Tuning a minibinder against a DUF1344 protein

A phenylalanine on a beta strand, with an arginine and small alanine and glycine residues around it, marked the site studied here. The target was a DUF1344 domain-containing protein from Hyphomicrobiales, and the binder was a helical miniprotein of 92 residues. All structures and binding outcomes described here were computed, not measured.

Target sequence: MIGLVGLCSLAGLQATSAHAASVTNQNGEPHTLAVTEDGVKSELVVGAGETLTFCLTGCFITLPNGDRAALAGPESVELVGDGAIINR

Starting binder sequence: SPLATISAVRELGRRGLSIEETVEALEILIMALEREGSRRVVREAIEAAKELVKRNFSEAEVDELSELKEDDPSVAIQYLRFFRMKLRKRLQ

The predicted pose of the binder on its target:
Amino acid sequence: MIGLVGLCSLAGLQATSAHAASVTNQNGEPHTLAVTEDGVKSELVVGAGETLTFCLTGCFITLPNGDRAALAGPESVELVGDGAIINR
Amino acid sequence: SPLATISAVRELGRRGLSIEETVEALEILIMALEREGSRRVVREAIEAAKELVKRNFSEAEVDELSELKEDDPSVAIQYLRFFRMKLRKRLQ
């Protein structure tokens, strides 16, 4: 009986699974990220106010201002100005 | 000295390491950067990391290290942790 109540707590264990990152563009115009994932370079265009899921297996990103980051887990990226706030 | 440690790690990387040994070598570089994040230590750690990972990653992935600035040890550490994480997953 106690174990069934504890299963709701086990939902938190699912939250520790590797997840794709998300990106939200807080700007009023589209912004582009450079993304390198598994050796593949691409560009991700994020529309004004748009949220996208990306970086499914971890990746490197380059922000519009040229700053770089490595994303390994369920990070939330907020594009603000030409930079970002990365919540790890 | 962190520079002497990094130089030794780079030399071992030139000879070729197993995946497990590469993980351990990356941990050593991360610890060196955590103790001293001067431009020279960052530069040498980046060059050592490139030598360590080039056998197991694509040129595009290794070149991400080449793009790092020497004035930001925190980003360098972030990149080394990324490569260590990827290699640890291959050991599963």
């Amino acid at each position: 009986m106690i174990g069934l109540v504890g299963l709701c707590s086990l939902a938190g264990l699912q939250a520790t699974s590797a997840h794709a990152a998300s990106v939200t563009n807080q700007n009023g115009e589209p912004h582009t990220l450079a993304v390198t994932e598994d050796g593949v370079k691409s560009e991700l265009v994020v529309g004004a106010g748009e949220t996208l899921t990306f970086c499914l297996t971890g990746c490197f990103i380059t922000l519009p201002n040229g700053d770089r980051a490595a994303l390994a887990g369920p990070e939330s990226v907020e594009l603000v100005g030409d930079g970002a706030i990365i919540n790890r | 000295s962190p520079l002497a440690t990094i130089s030794a790690v780079r030399e071992l990387g030139r000879r070729g390491l197993s995946i497990e040994e590469t993980v351990e070598a990356l941990e050593i570089l991360i610890m060196a950067l955590e103790r001293e994040g001067s431009r020279r230590v960052v530069r040498e750690a980046i060059e050592a990391a490139k030598e360590l990972v080039k056998r197991n990653f694509s040129e595009a992935e290794v070149d991400e290290l080449s793009e790092l600035k020497e004035d930001d040890p925190s980003v360098a550490i972030q990149y080394l942790r990324f490569f260590r994480m990827k290699l640890r997953k291959r050991l599963q």

In the starting model, the binder's helix 5 laid Y79, F82 and F83 against that phenylalanine, target F60, while E64 and E67 of helix 4 formed salt bridges with target R68. Each design was made from the best one so far, the incumbent, and compared with it.

The first design carried V75E/Q78M in helix 5. Binder V75 had grazed target R68, while Q78 had rested against target A69, A70 and R88, hydrogen bonding to R88 and the A70 backbone. The predicted effect was strongly negative. No reliable binding pose emerged. Methionine cannot reproduce an amide's hydrogen bonds, a plausible cause, although the new charge at 75 may also have mattered.

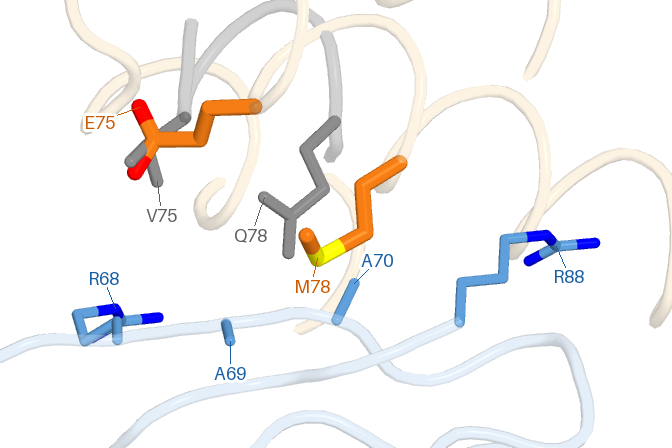
Binder Q78M and V75E near target R68, A69, A70 and R88, with old side chains gray, new ones orange and target residues blue. The close-ups each come from a single predicted structure, whose polar contacts are dashed; the description keeps to bonds found in a majority of the models.

A60E/Q78S changed the same glutamine together with binder A60, which had touched target G39 from helix 4. This design scored far below the incumbent and could not be placed with confidence. Serine was probably too short to span the glutamine's contacts, and glutamate may have been unwelcome near the loop bearing target D38.

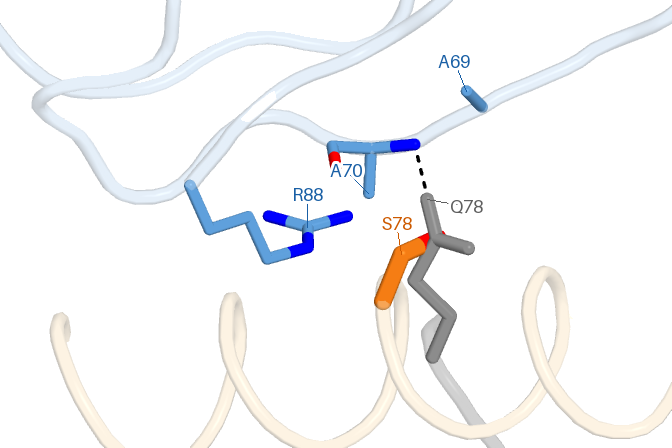
Binder Q78S with target A69, A70 and R88.

In V75T/M85R, the binder's valine beside target R68 became threonine, and the methionine lying against target A72 became arginine. The predicted effect was large and negative, with the pose left uncertain. Both replacements put polar groups where nonpolar ones had met the target, so either could have been responsible.

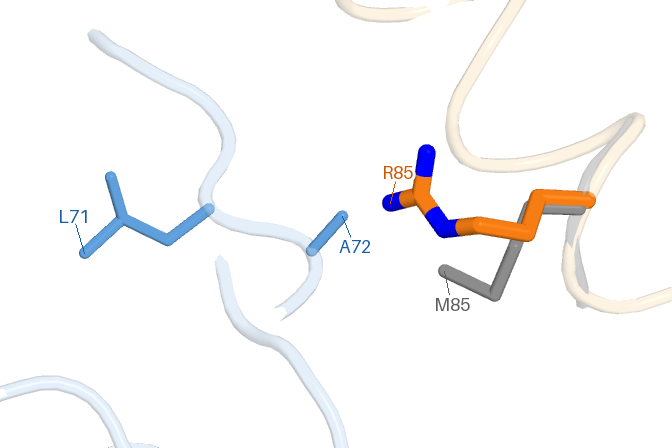
Binder M85R beside target L71 and A72.

S74E stood alone, at a helix 5 serine with no lasting contact to the target. It scored far below the incumbent. The glutamate found no partner either, but the binder shifted, losing the packing of its E64 against target T36 and the salt bridge from its E67 to target R68. The added charge apparently disturbed the interface indirectly.

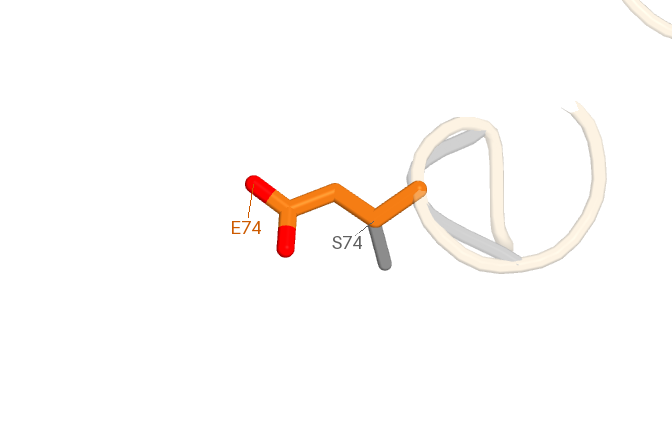
Binder S74E, with no target residue near enough to draw.

Next came E64I/V75Q. Binder E64 had hydrogen bonded to target T36, leaned on T36 and F60, and paired with R68, the arginine that binder V75 brushed. The predicted effect was sharply negative, and no dependable pose was found. Isoleucine can pack but offers neither a hydrogen bond nor a charge, which may explain the loss, though the glutamine's share was unknown.

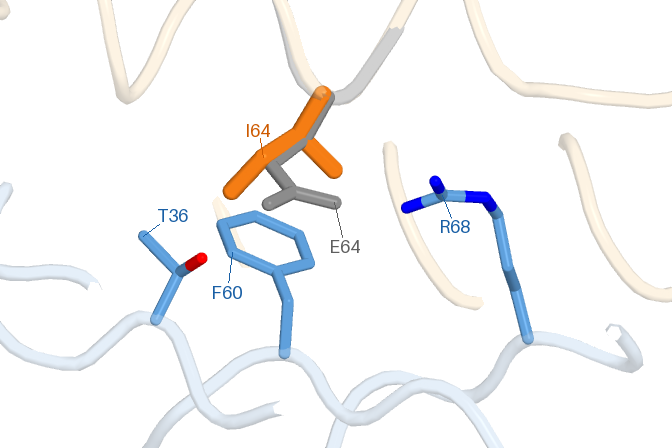
Binder E64I, laid onto the earlier design's pose, with target T36, F60 and R68.

V75E/M85L revisited the binder's light touch on target R68 and its contact with target A72. The design fell far below the incumbent, without a convincing pose. Leucine kept position 85 hydrophobic but was shorter and branched, which may have spoiled the fit. Whichever replacement was at fault, putting an acid near the target's arginine was not enough to secure a gain.

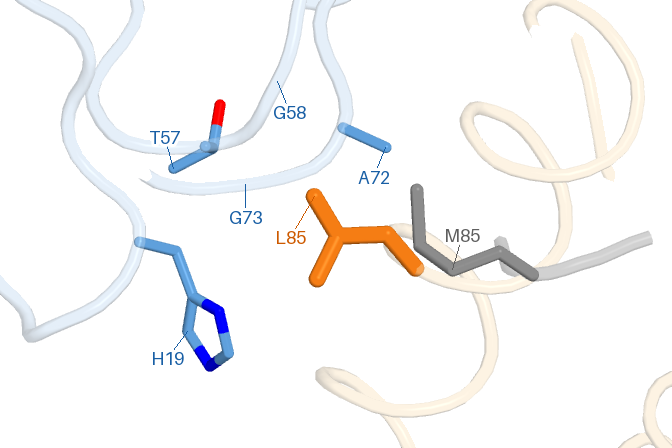
Binder M85L among target H19, T57, G58, A72 and G73.

A60D/E67M altered two helix 4 residues, the alanine against target G39 and a glutamate that lay along target R68 in a salt bridge. Its predicted effect was strongly negative. The model gave no trustworthy placement. Methionine could not keep the charge pair, and aspartate added an acid near target D38, so both were plausible liabilities.

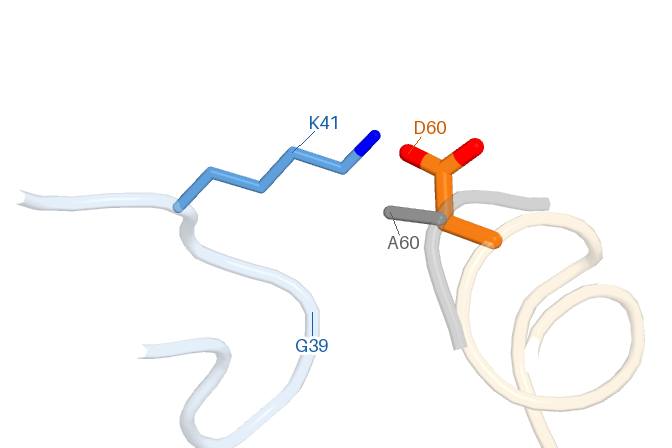
Binder A60D near target G39 and K41.

E61L/F83E removed one acid and introduced another. Binder E61 had touched target D38 and G39, close to the like charge of D38, and binder F83 had pressed against target F60. The design scored far below the incumbent. It adopted a different pose in which neither new residue kept contact with the target. Any relief of repulsion was probably outweighed by trading an aromatic partner of target F60 for a charge, though the replacements were not tested separately.

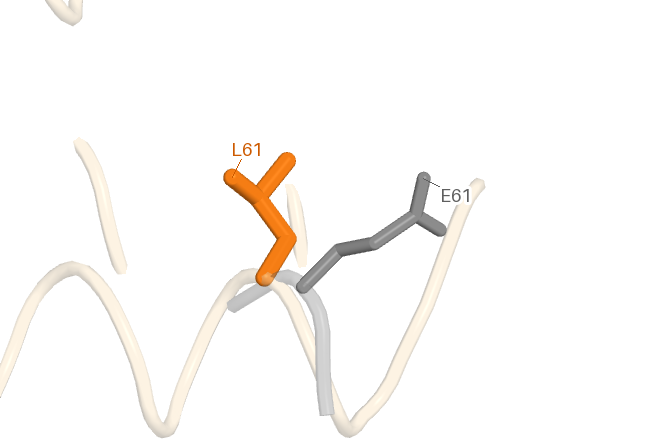
Binder E61L, with the old binder laid onto the new pose and no target residue close enough to draw.

R35E/A60V combined a charge reversal in helix 2, where binder R35 had no regular target contact, with a larger side chain at the alanine facing target G39. The predicted effect was positive, and this design became the incumbent. Binder V60 reached target K41 as well as G39, while E35 stayed out of contact. Binder E61 stopped packing against target D38, though their charges remained close. A compact nonpolar branch may have filled the space better than alanine without the charge of the acids tried earlier, but R35E could also have contributed.

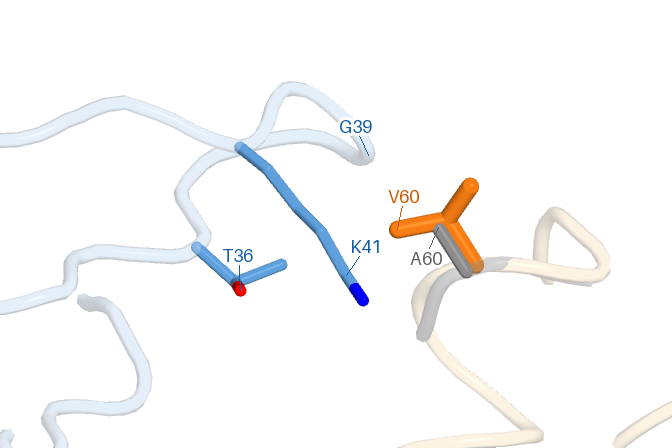
Binder A60V with target T36, G39 and K41.

On that background, V60Y/Y79L replaced the valine touching target G39 and K41 and the tyrosine covering target F60, A69 and A70. It scored far below the new incumbent, and its pose was unresolved. Tyrosine may have been too bulky at binder position 60, while leucine may have covered the target's strands less well than a flat ring.

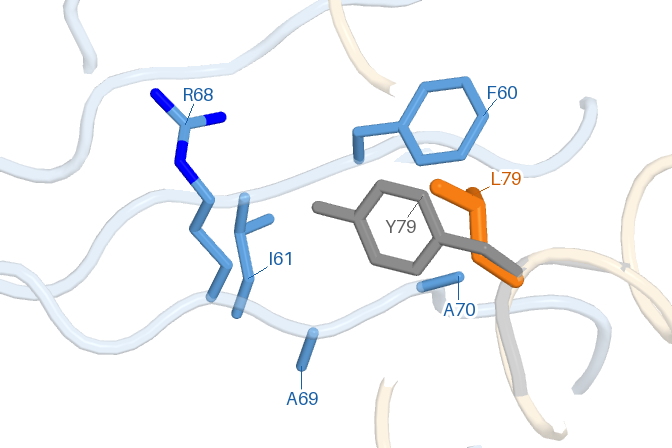
Binder Y79L, laid onto the earlier design's pose, with target F60, I61, R68, A69 and A70.

I6V trimmed a carbon from a helix 1 residue that had no sustained contact with the target. The design scored above the incumbent and took its place. Valine made no such contact either, so the interface did not explain the gain. A subtle change in the binder's own packing was one possibility.

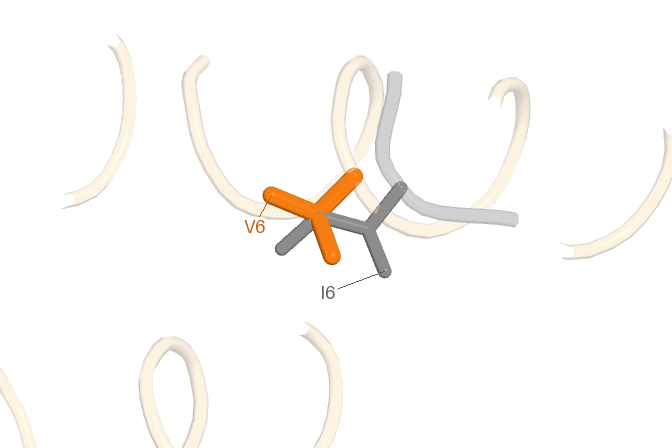
Binder I6V, with no target residue within drawing range.

Y79W enlarged the binder ring that sat on target F60, A69 and A70. The predicted effect was strongly negative, and the binder no longer had a well-defined placement. As a lone replacement, it showed that aromatic character was not sufficient here. Together with the earlier leucine design, it suggested a need for tyrosine's particular size and shape, or perhaps its hydroxyl.

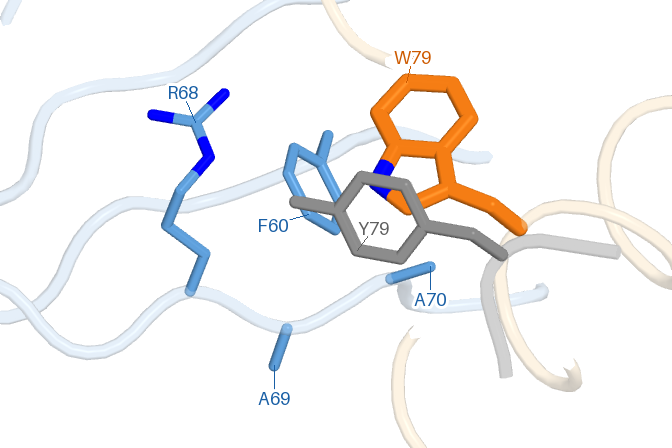
Binder Y79W with target F60, R68, A69 and A70.

V60H put an imidazole ring where the binder's valine had met target G39 and K41. This design landed far below the incumbent, with no credible pose. Histidine is larger and more polar than valine, and either property may have suited this spot poorly, in keeping with the designs that carried tyrosine or an acid there.

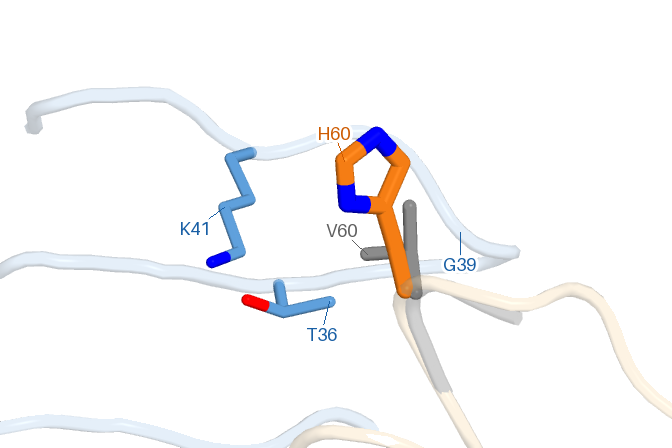
Binder V60H near target T36, G39 and K41.

E24Q/A25G changed neighboring helix 2 residues, neither in steady contact with the target. The predicted effect was positive, and both were carried forward in the new incumbent. They remained off the interface, but binder Y79 now also lay against target R68. Removing a charge or a methyl group may have let the helices settle differently, though neither replacement could be credited alone.

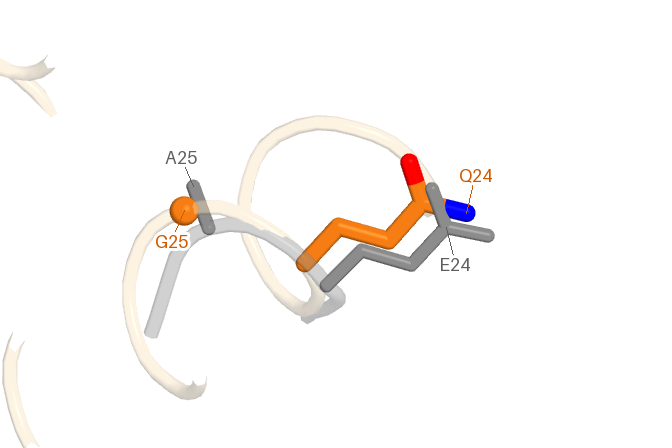
Binder E24Q and A25G, with no target residue close enough to show.

E61N/Q78Y neutralized the binder acid beside target D38 and G39, and replaced the glutamine that hydrogen bonded to target R88 and the A70 backbone. It scored far below the incumbent. The binder took another pose, with neither new side chain holding on to the target. Like methionine and serine before it, tyrosine probably could not stand in for glutamine's reach and amide group, although a cost from E61N remained possible.

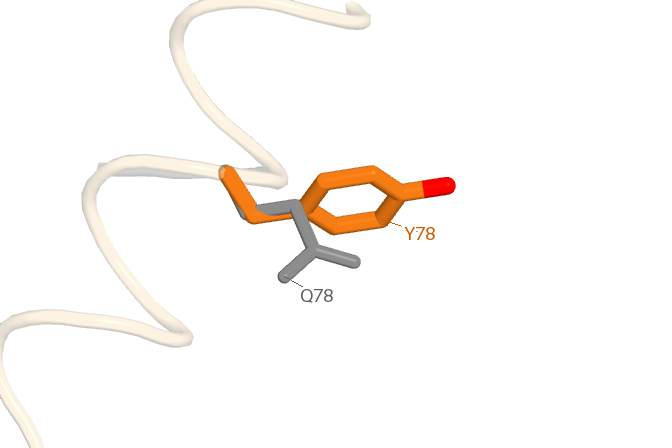
Binder Q78Y, with the old binder laid onto the new pose and no target residue near enough to show.

Q24E/V75T restored the acid at noncontacting binder position 24 and added polarity where V75 skimmed target R68. The predicted effect was large and negative. E24 stayed off the interface and threonine still skimmed the arginine, but binder Y79 lost its recently gained contact with target R68. That contact had come and gone with Q24, hinting at a link. However, every design altering V75 had fared badly, so the cause remained ambiguous.

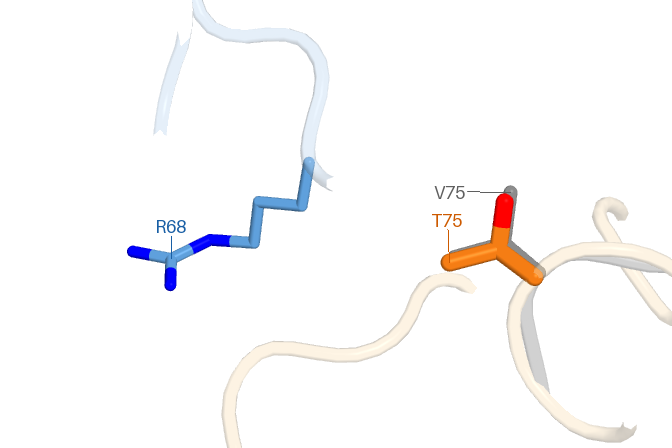
Binder V75T beside target R68.

V60N/F83A exchanged the valine on target G39 and K41 for an amide and cut the phenylalanine on target F60 back to alanine. The design scored far below the incumbent and lacked a reliable pose. Each replacement probably weakened a nonpolar contact, one on each of the binder's interface helices.

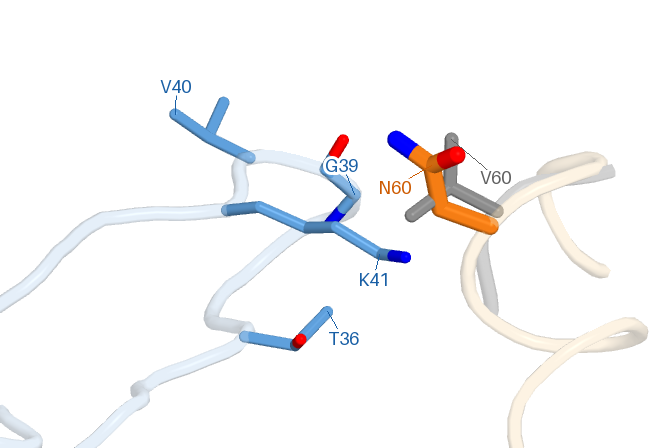
Binder V60N, laid onto the earlier design's pose, with target T36, G39, V40 and K41.

V9I/A76V enlarged residues in helices 1 and 5 that had no persistent target contacts. The predicted effect was about neutral, and the incumbent stayed. Neither new side chain engaged the target, and the binder apparently accommodated the extra bulk without benefit.

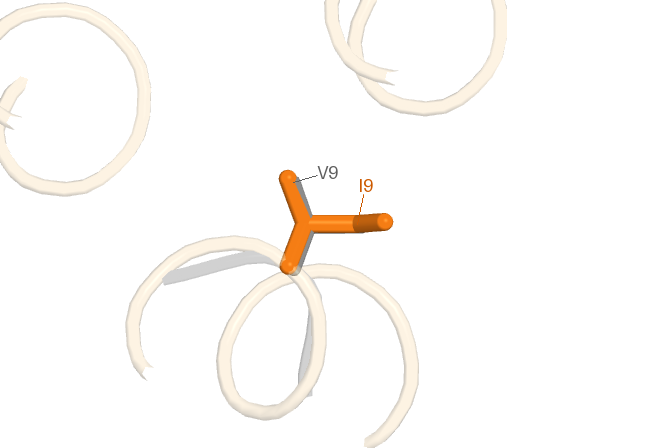
Binder V9I, with no target residue close enough to appear.

The best design overall was therefore I6V/E24Q/A25G/R35E/A60V. It scored far above the start and had a confidently predicted interface, although V60 was the only replaced residue in steady contact with the target.

Final binder sequence: SPLATVSAVRELGRRGLSIEETVQGLEILIMALEEEGSRRVVREAIEAAKELVKRNFSEVEVDELSELKEDDPSVAIQYLRFFRMKLRKRLQ

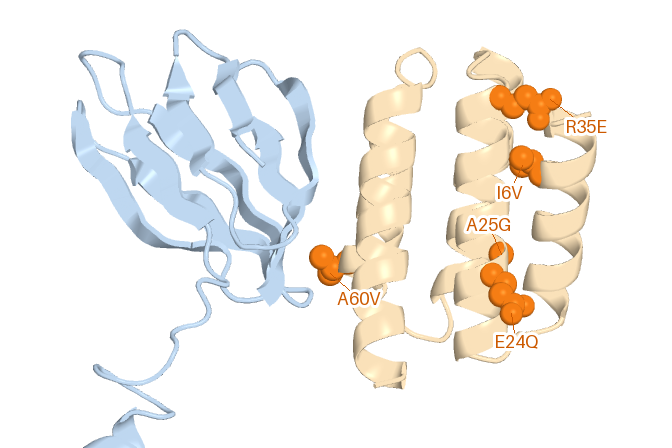
The whole final complex, with the target pale blue, the binder pale orange and side chains that differ from the start as orange spheres.

The predictions favored a binder that surrounded target F60 with aromatic rings: tyrosine at 79, also reaching target R68, A69 and A70, and phenylalanines at 82 and 83. Around them, they favored glutamine at 78 for hydrogen bonds to target R88 and the A70 backbone, glutamates at 64 and 67 for target R68, and methionine at 85 against target A72. Binder K86 added a salt bridge to target D38 and a hydrogen bond to the T57 backbone. F82 and K86 were never varied, and most other positions changed only in pairs, so their individual importance was inferred.

At binder position 60, the predictions favored a small nonpolar side chain, with valine meeting target G39 and K41, over acidic, polar or bulky ones. They disfavored tryptophan at 79 and glutamate at 74, along with designs that made V75 polar or gave up the ring at 83 or the amide at 78. Designs removing binder E61 also fared poorly, despite its closeness to target D38. Overall, they favored preserving the aromatic cluster and its polar partners while making modest replacements at the edge of the interface and away from it.